Q: The target is a glycosyltransferase family 2 protein from Campylobacter, and the stretch shown may be only one domain of it. Enzymes of this family transfer sugars from activated donors. The binder is a nanobody of 112 residues.
Target sequence: MNDVKVSIIIPVYNVEKYLRECLDSCINQTLQDIEIIIVDDCGSDNSMDIAQEYAKNDNRIKIIKNSHNQGTFASRNNAVLAANGEYLVFLDSDDFLDLRACEIAYNATKNGYYDVVKFNAYNYENGNTTIFDKILENDSFEYL
Starting nanobody sequence: EVQLVESGGGLVQAGGSLRLSCVASGILNKYSANAWYRQPPGNERDWVATIGPRGTYYADSVKGRFTVSRDNAKNTLYLQMNSLEPEDTATYYCWDGYRNIWGQGTLVTVSS

Here is the predicted structure of the unmutated complex.
Amino acid sequence: MNDVKVSIIIPVYNVEKYLRECLDSCINQTLQDIEIIIVDDCGSDNSMDIAQEYAKNDNRIKIIKNSHNQGTFASRNNAVLAANGEYLVFLDSDDFLDLRACEIAYNATKNGYYDVVKFNAYNYENGNTTIFDKILENDSFEYL
Amino acid sequence: EVQLVESGGGLVQAGGSLRLSCVASGILNKYSANAWYRQPPGNERDWVATIGPRGTYYADSVKGRFTVSRDNAKNTLYLQMNSLEPEDTATYYCWDGYRNIWGQGTLVTVSS
């Protein structure tokens, strides 16, 4: 049994145009010991057909389903309860990760530089840092 | 359980070429990712190349010299290595993303 180092959490609601690129970036990560948690937030387009296709073809992908549309924040919370990773990455389904994002984030957190890995998310109450963003591909992940 | 077996490693002079093969005892899924990693003597395992459902990707150090491919009819992943340098000396490992499993490795030694 492989210990999961990073859980990538992806809420999905009506993103059929973007989801393949998003999921490709997750399955192509250079860090191997990941899980990919897709939250079905009860959309009406082909997004979850795409997600099911990916899950059938990659055992690192898990799908959890909300009982009704609950929005991104609730979906992330539901996925956190199911996550087995030492660290979490929050990824919007219309975005994608740099190939080394999880590897670099894990190594940075293991070295004590960062406590939380968030991607394209914000925190209403506690403040969090996003240390992995496609926009920073030309720079090191050194920021505060 | 599915196993991955690498072959094609060996001793080659700098500037030479080798083709590595990785044969899976089960299906290599073209809708998932497969990759090559390498571990130089005394160093950590490092990413070399990935073939995913819609593209191939290479570490900067091998770009333009190495080519990853897969033959799904034979359940085989390949790494064509051209213009080899002594710094390419390592044990090369095959990885299957569908199952998150590794081969046992094949040694490549590039002499000057």
Where does the nanobody sit?

A: It sits on a patch built from two helical stretches and the loops beside them. One helix offers R20, E21, D24, I27 and N28, the other E53, Y54, K56 and N57. The loops add Q29, T30, Q32 and D33, then D58, N59 and R60, with N2, L99 and R100 at the edges. The patch is mostly polar and charged, with I27 as a small greasy spot.

In the binder, CDR1 meets N57, CDR2 lies along the first helix, and CDR3 covers Q32 and the 57 to 60 stretch. Framework residues Y37 and W47 reach T30. Binder numbers simply count along the chain shown, not an antibody scheme. Nothing here has been made or tested in a laboratory: the structures are computed, and so is every verdict on binding.

Q: Trial 1 changes two positions in the starting design, the first parent. Would the binder bind better or worse after T50V in CDR2 and G97I in CDR3?

A: Worse, apparently, and by a large predicted margin, so the parent stays. In the parent, T50 packs against target N28, and the backbone of G97 hydrogen-bonds to target R60. With both mutations the model finds no placement it trusts, so the new contacts can't be read. Isoleucine brings bulk where glycine had none, which may be part of the trouble, but the pair can't be separated.

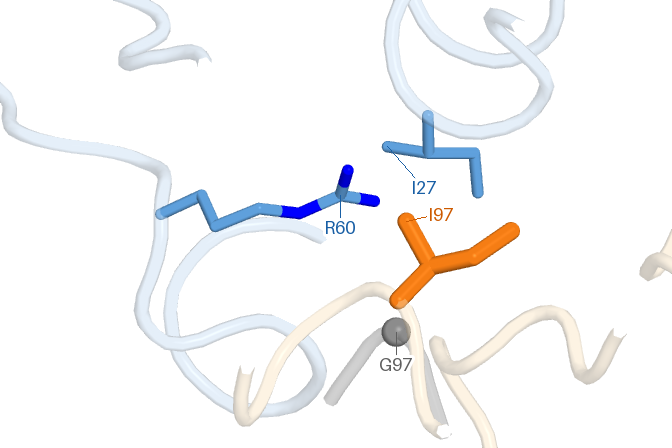
G97I laid onto the parent's pose near target I27 and R60, with the old side chain gray, the new one orange and the target blue. Here and below, any dashes link polar atoms that lie close in one sampled model; only those that persist from model to model count as bonds in the text.

Q: Trial 2 goes back to that parent. How do Y57F in CDR2 and Y98V in CDR3 alter the way the binder recognises the target?

A: Recognition worsens greatly, by prediction, and the parent is kept. Y57 packs on target L99. Y98 lies over N57, D58 and N59, and pairs with N59 backbone to backbone. The double mutant has no dependable pose. Valine has no aromatic ring to spread over those three residues, a likely weakness, though Y57F came along and its share is unknown.

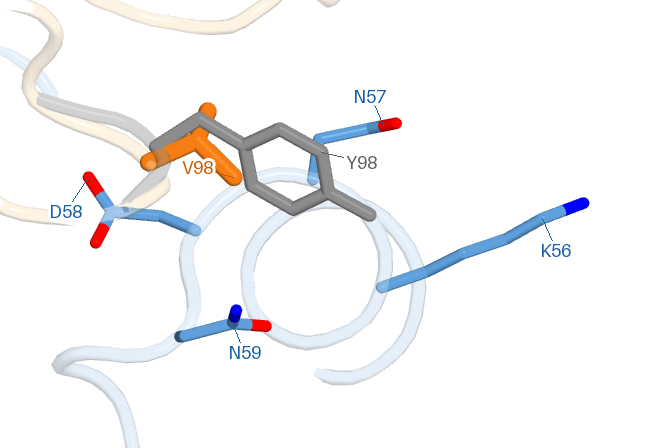
Y98V laid onto the parent's pose, beside target K56, N57, D58 and N59.

Q: Trial 3 puts two acids into CDR1 of the same parent. Is binding to the target preserved, improved, or reduced following Y31D and S32D?

A: Reduced, and heavily, in the prediction; the parent stands. Y31 packs on target N57, while S32 only grazes I27 and N57. After the change no reliable pose emerges. The target carries acidic E53 and D58 nearby, so two added negative charges are plausibly unwelcome. Which aspartate matters more is not shown.

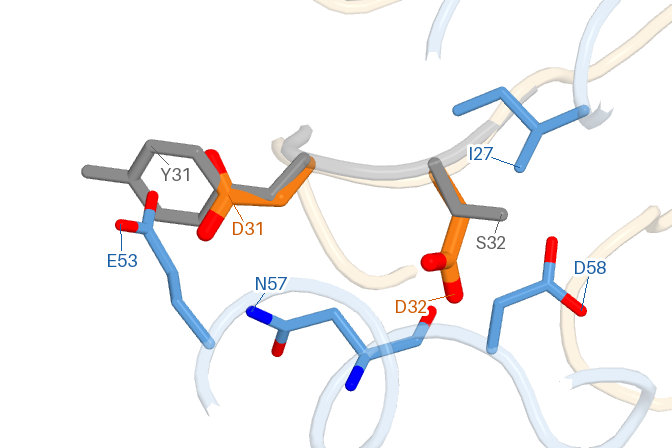
Y31D and S32D laid onto the parent's pose, near target I27, E53, N57 and D58.

Q: Trial 4 again starts from the original design. Would the binder bind better or worse after Y31F in CDR1 and G97L in CDR3?

A: Much worse, according to the model, so nothing is carried forward. Y31 packs on N57, and G97 supplies its backbone hydrogen bond to R60. The variant's pose can't be trusted. Phenylalanine is close to tyrosine in shape, so leucine's bulk at 97 is the easier suspect, but no variant tests either mutation alone.

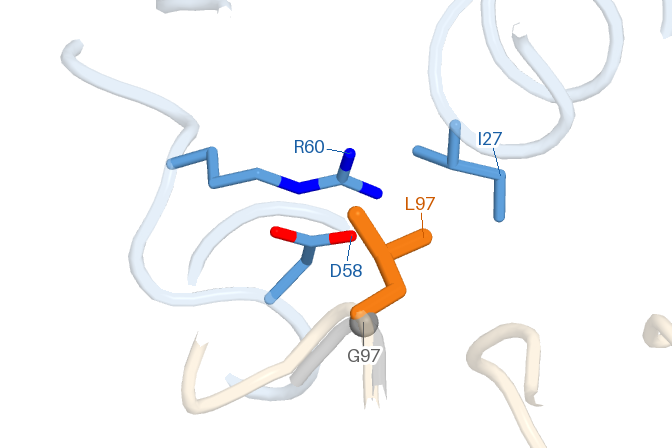
G97L laid onto the parent's pose, near target I27, D58 and R60.

Q: Trial 5 is a single mutation in CDR3 of that parent. How does W95Q alter the way the binder recognises the target?

A: Recognition is predicted to worsen by a wide margin, and the parent remains. W95 packs its broad ring system on target Q32 and R60. Glutamine is polar but much smaller and not aromatic, and with it the model settles on no convincing pose. As the only change, W95Q carries the loss itself; missing aromatic surface is the likely reason.

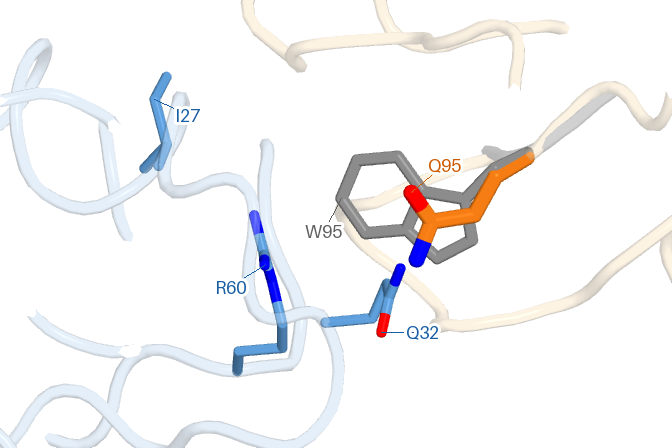
W95Q laid onto the parent's pose, near target I27, Q32 and R60.

Q: Trial 6 touches two CDR2 positions in the same parent. Is binding to the target preserved, improved, or reduced following T50P and G52A?

A: Reduced, with a large predicted drop, and the parent is unchanged. T50 packs on target N28, and G52 lightly touches the same residue. The double mutant yields no solid pose. Proline restricts the backbone and alanine adds a methyl group where space may be tight; either could contribute.

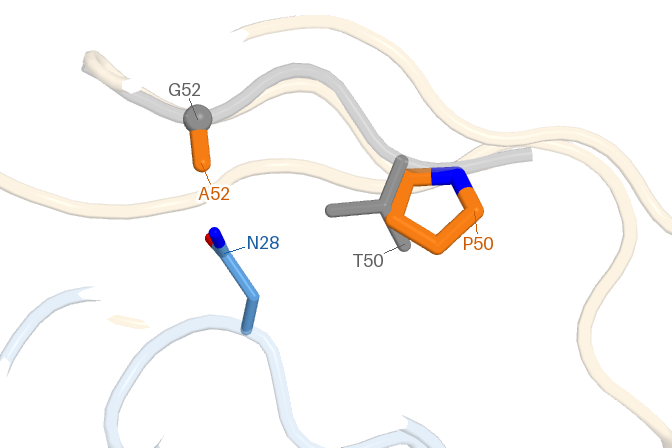
T50P and G52A laid onto the parent's pose, beside target N28.

Q: Trial 7 takes the same parent and changes one CDR2 residue. Would the binder bind better or worse after R54N?

A: Neither; predicted binding is about the same, and the parent is retained. R54 packs on target R20 and forms a salt bridge with D24. N54 gives up both but hydrogen-bonds to D24. Asparagine is polar enough to keep an interaction with that acid, which may be why so little changes.

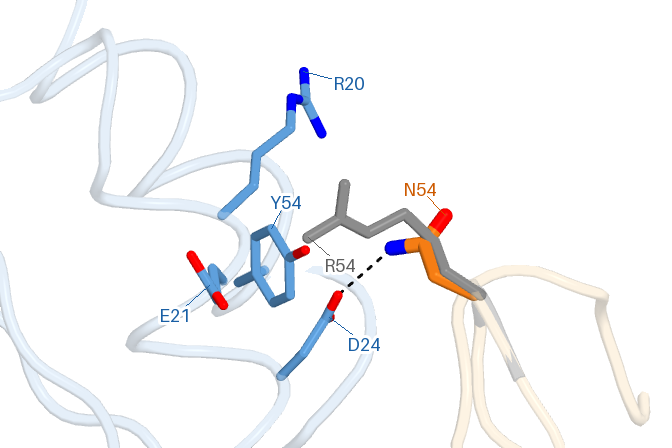
R54N near target R20, E21, D24 and Y54.

Q: Trial 8 makes two neighbouring CDR1 changes in the original design. How do K30E and Y31L alter the way the binder recognises the target?

A: Recognition improves, by prediction, and this double mutant becomes the new parent. Neither K30 nor E30 holds a steady target contact. L31 still packs on N57, as Y31 did, and the unchanged S32 now hydrogen-bonds to the backbone of N57. That extra bond may help, but the two mutations arrived together and can't be credited separately.

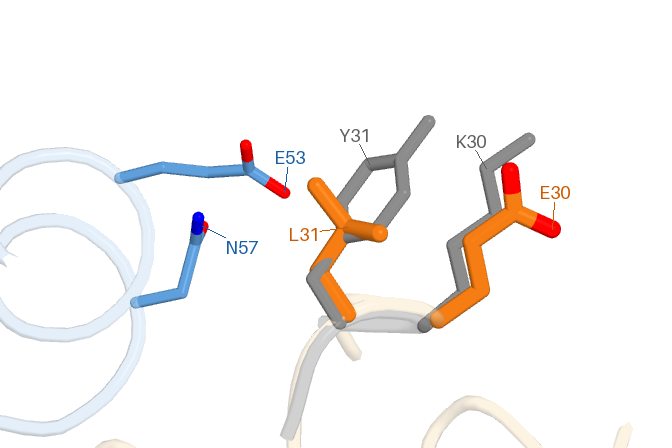
K30E and Y31L near target E53 and N57.

Q: Trial 9 starts from the new parent, with E30 and L31. Is binding to the target preserved, improved, or reduced following R99S in CDR3?

A: Reduced, very substantially, in the prediction, so the parent holds. R99 makes only a faint contact with target N59, yet the serine version has no pose the model stands behind. The contacts don't explain so large a loss. This is a single mutation, so R99 matters to the prediction in some way they don't reveal.

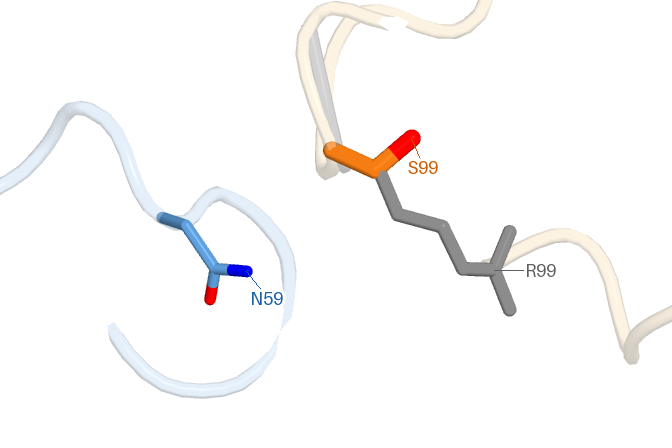
R99S laid onto the parent's pose, beside target N59.

Q: Trial 10 alters CDR1 and CDR2 of the same parent. Would the binder bind better or worse after L31K and R54L?

A: Far worse, the model suggests, and the parent stays. K31 still packs on N57. At 54, the parent's arginine packs on R20 and E21 and makes salt bridges with E21 and D24; L54 merely packs on D24. An uncharged, greasy side chain is a poor partner for two acids, a probable cost, though L31K may add to it.

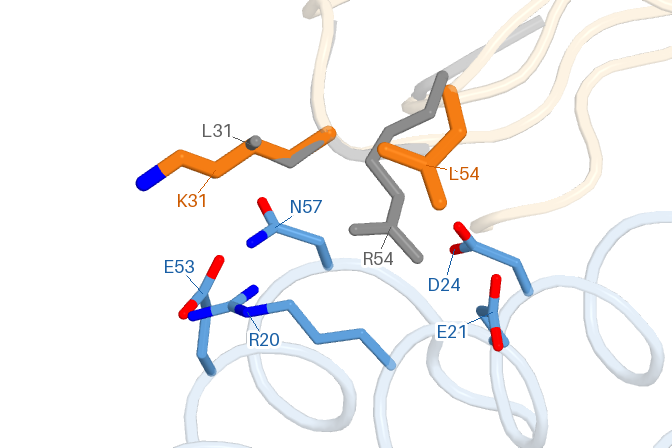
L31K and R54L near target R20, E21, D24, E53 and N57.

Q: Trial 11 pairs a CDR1 change with a CDR3 change in that parent. How do L31M and Y98F alter the way the binder recognises the target?

A: Recognition is predicted to improve, and the variant becomes the parent. L31 packs on N57 alone, whereas M31 packs on E53, Y54 and N57. F98 keeps all that Y98 had: packing on N57, D58 and N59, and the backbone pairing with N59. Methionine's longer chain may explain the wider contact, but the gain belongs to the pair.

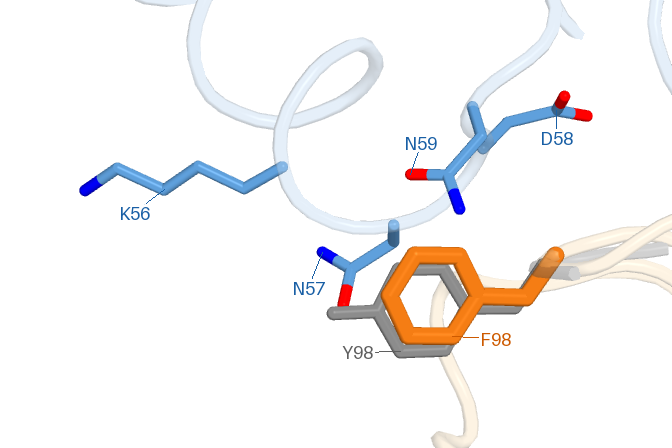
Y98F near target K56, N57, D58 and N59.

Q: Trial 12 works on the parent that now carries E30, M31 and F98. Is binding to the target preserved, improved, or reduced following G52S in CDR2?

A: Reduced, by a large computed margin, so the parent is kept. G52 only brushes target N28, and the serine variant has no trustworthy pose. Since this is the only change, position 52 seems intolerant of even a small side chain, perhaps for lack of room.

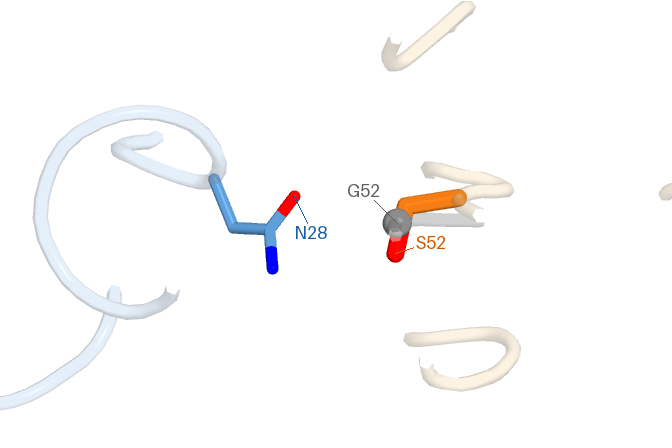
G52S beside target N28.

Q: Trial 13 uses the same parent. Would the binder bind better or worse after T50L in CDR2?

A: Worse, by a wide predicted margin, and the parent remains. T50 packs on target N28; with leucine there, no pose is reliable. Leucine is larger and lacks threonine's hydroxyl, and either difference could hurt. Here the mutation stands alone, so the loss is its own.

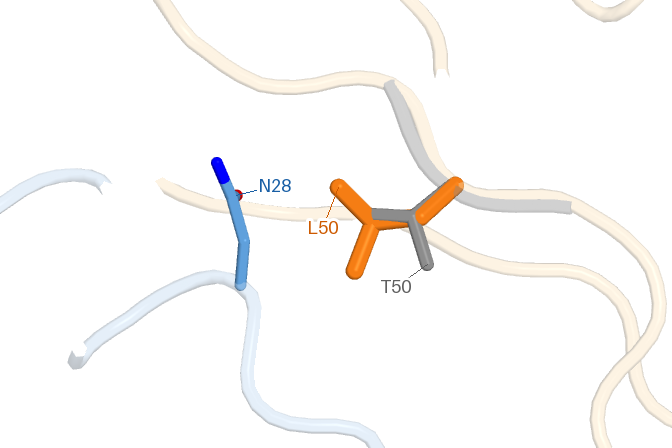
T50L laid onto the parent's pose, beside target N28.

Q: Trial 14 stays with that parent. How does S32Y in CDR1 alter the way the binder recognises the target?

A: Recognition worsens markedly, in the model's view, and the parent is unchanged. S32 hydrogen-bonds to the backbone of N57. Y32 instead packs on V116, because the whole binder is placed differently on the target. Tyrosine's bulk probably doesn't fit where serine sat.

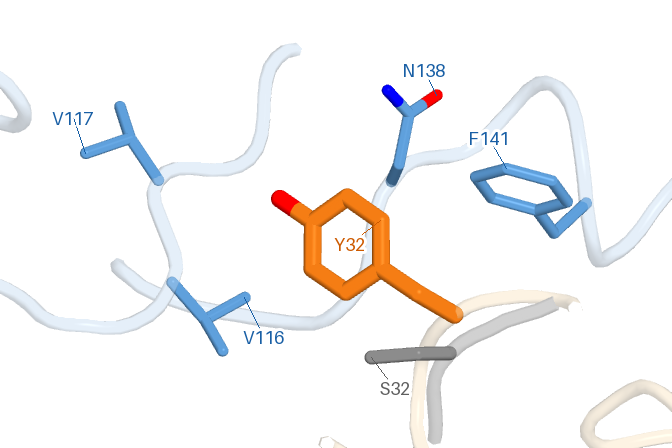
S32Y in its new pose, with the old binder laid onto it, near target V116, V117, N138 and F141.

Q: Trial 15 changes CDR1 and CDR2 of the same parent. Is binding to the target preserved, improved, or reduced following N29D and R54N?

A: Reduced, and strongly so by prediction; the parent stands. N29 packs on and hydrogen-bonds to N57, and R54 packs on R20 and pairs with D24. In the variant the binder moves elsewhere: D29 just reaches K118, and N54 skims E125 and N126. R54N alone was neutral in an earlier parent, so N29D's negative charge is a suspect, not a proven cause.

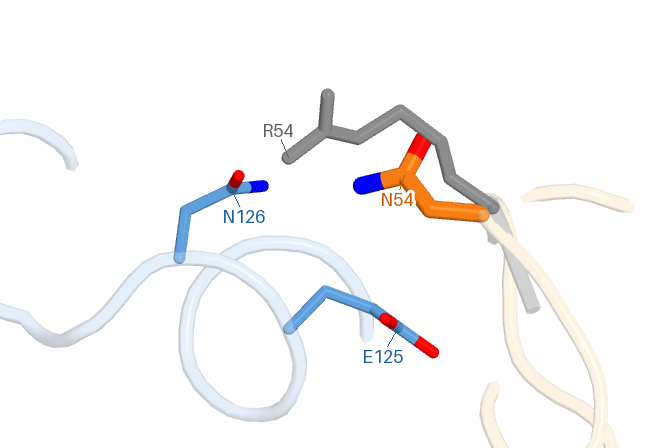
R54N in its new pose, with the old binder laid onto it, near target E125 and N126.

Q: Trial 16 makes one CDR1 change in that parent. Would the binder bind better or worse after N29S?

A: Better, by prediction, and the variant becomes the parent. S29 keeps both contacts of N29, the packing on N57 and the hydrogen bond to it. The gain is N29S's own, but the listed contacts, being the same, don't account for it.

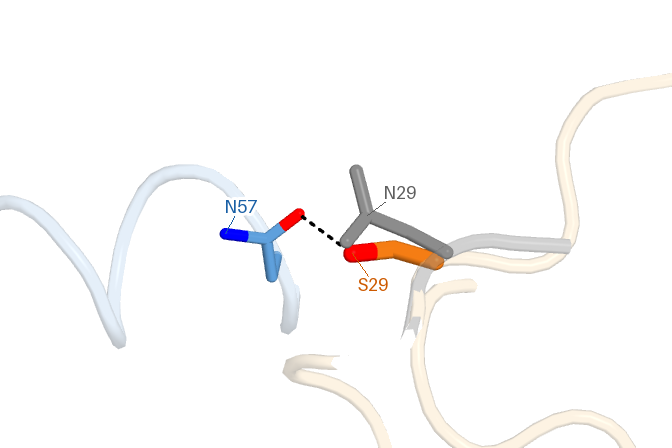
N29S beside target N57.

Q: Which design is the best overall, and how does it compare with the start?

A: The trial 16 design, carrying N29S, K30E, Y31M and Y98F. Its predicted binding is far better than the starting design's, and its modelled interface is confident.
Final nanobody sequence: EVQLVESGGGLVQAGGSLRLSCVASGILSEMSANAWYRQPPGNERDWVATIGPRGTYYADSVKGRFTVSRDNAKNTLYLQMNSLEPEDTATYYCWDGFRNIWGQGTLVTVSS

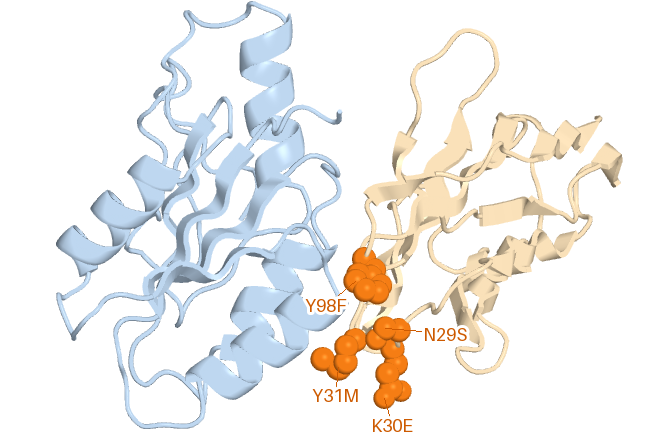
The whole final complex, target pale blue and binder pale orange, with the side chains that differ from the start as orange spheres.

Q: So what does this target want from a binder?

A: The predictions favor a CDR1 that gathers around N57. Position 29 does best with a small polar residue that hydrogen-bonds there, and 32 with serine; tyrosine at 32 fails. Position 31 suits a flexible greasy side chain, leucine or better methionine, though both came with partners. Acids at 29, 31 and 32 appeared only in failing pairs, so avoiding them is sensible but unproven.

In CDR2, keep T50 beside N28, since valine, proline and leucine all accompany losses and leucine fails alone. Keep G52 bare. Position 54 faces D24 and wants a polar partner: arginine, or asparagine at little cost. Leucine looks poor there, with some doubt.

In CDR3, keep W95 for its aromatic surface over Q32 and R60, and an aromatic residue at 98 over N57 to N59. Leave G97 without a bulky side chain, a caution drawn only from paired mutations. Keep R99 too, even though its contacts don't say why.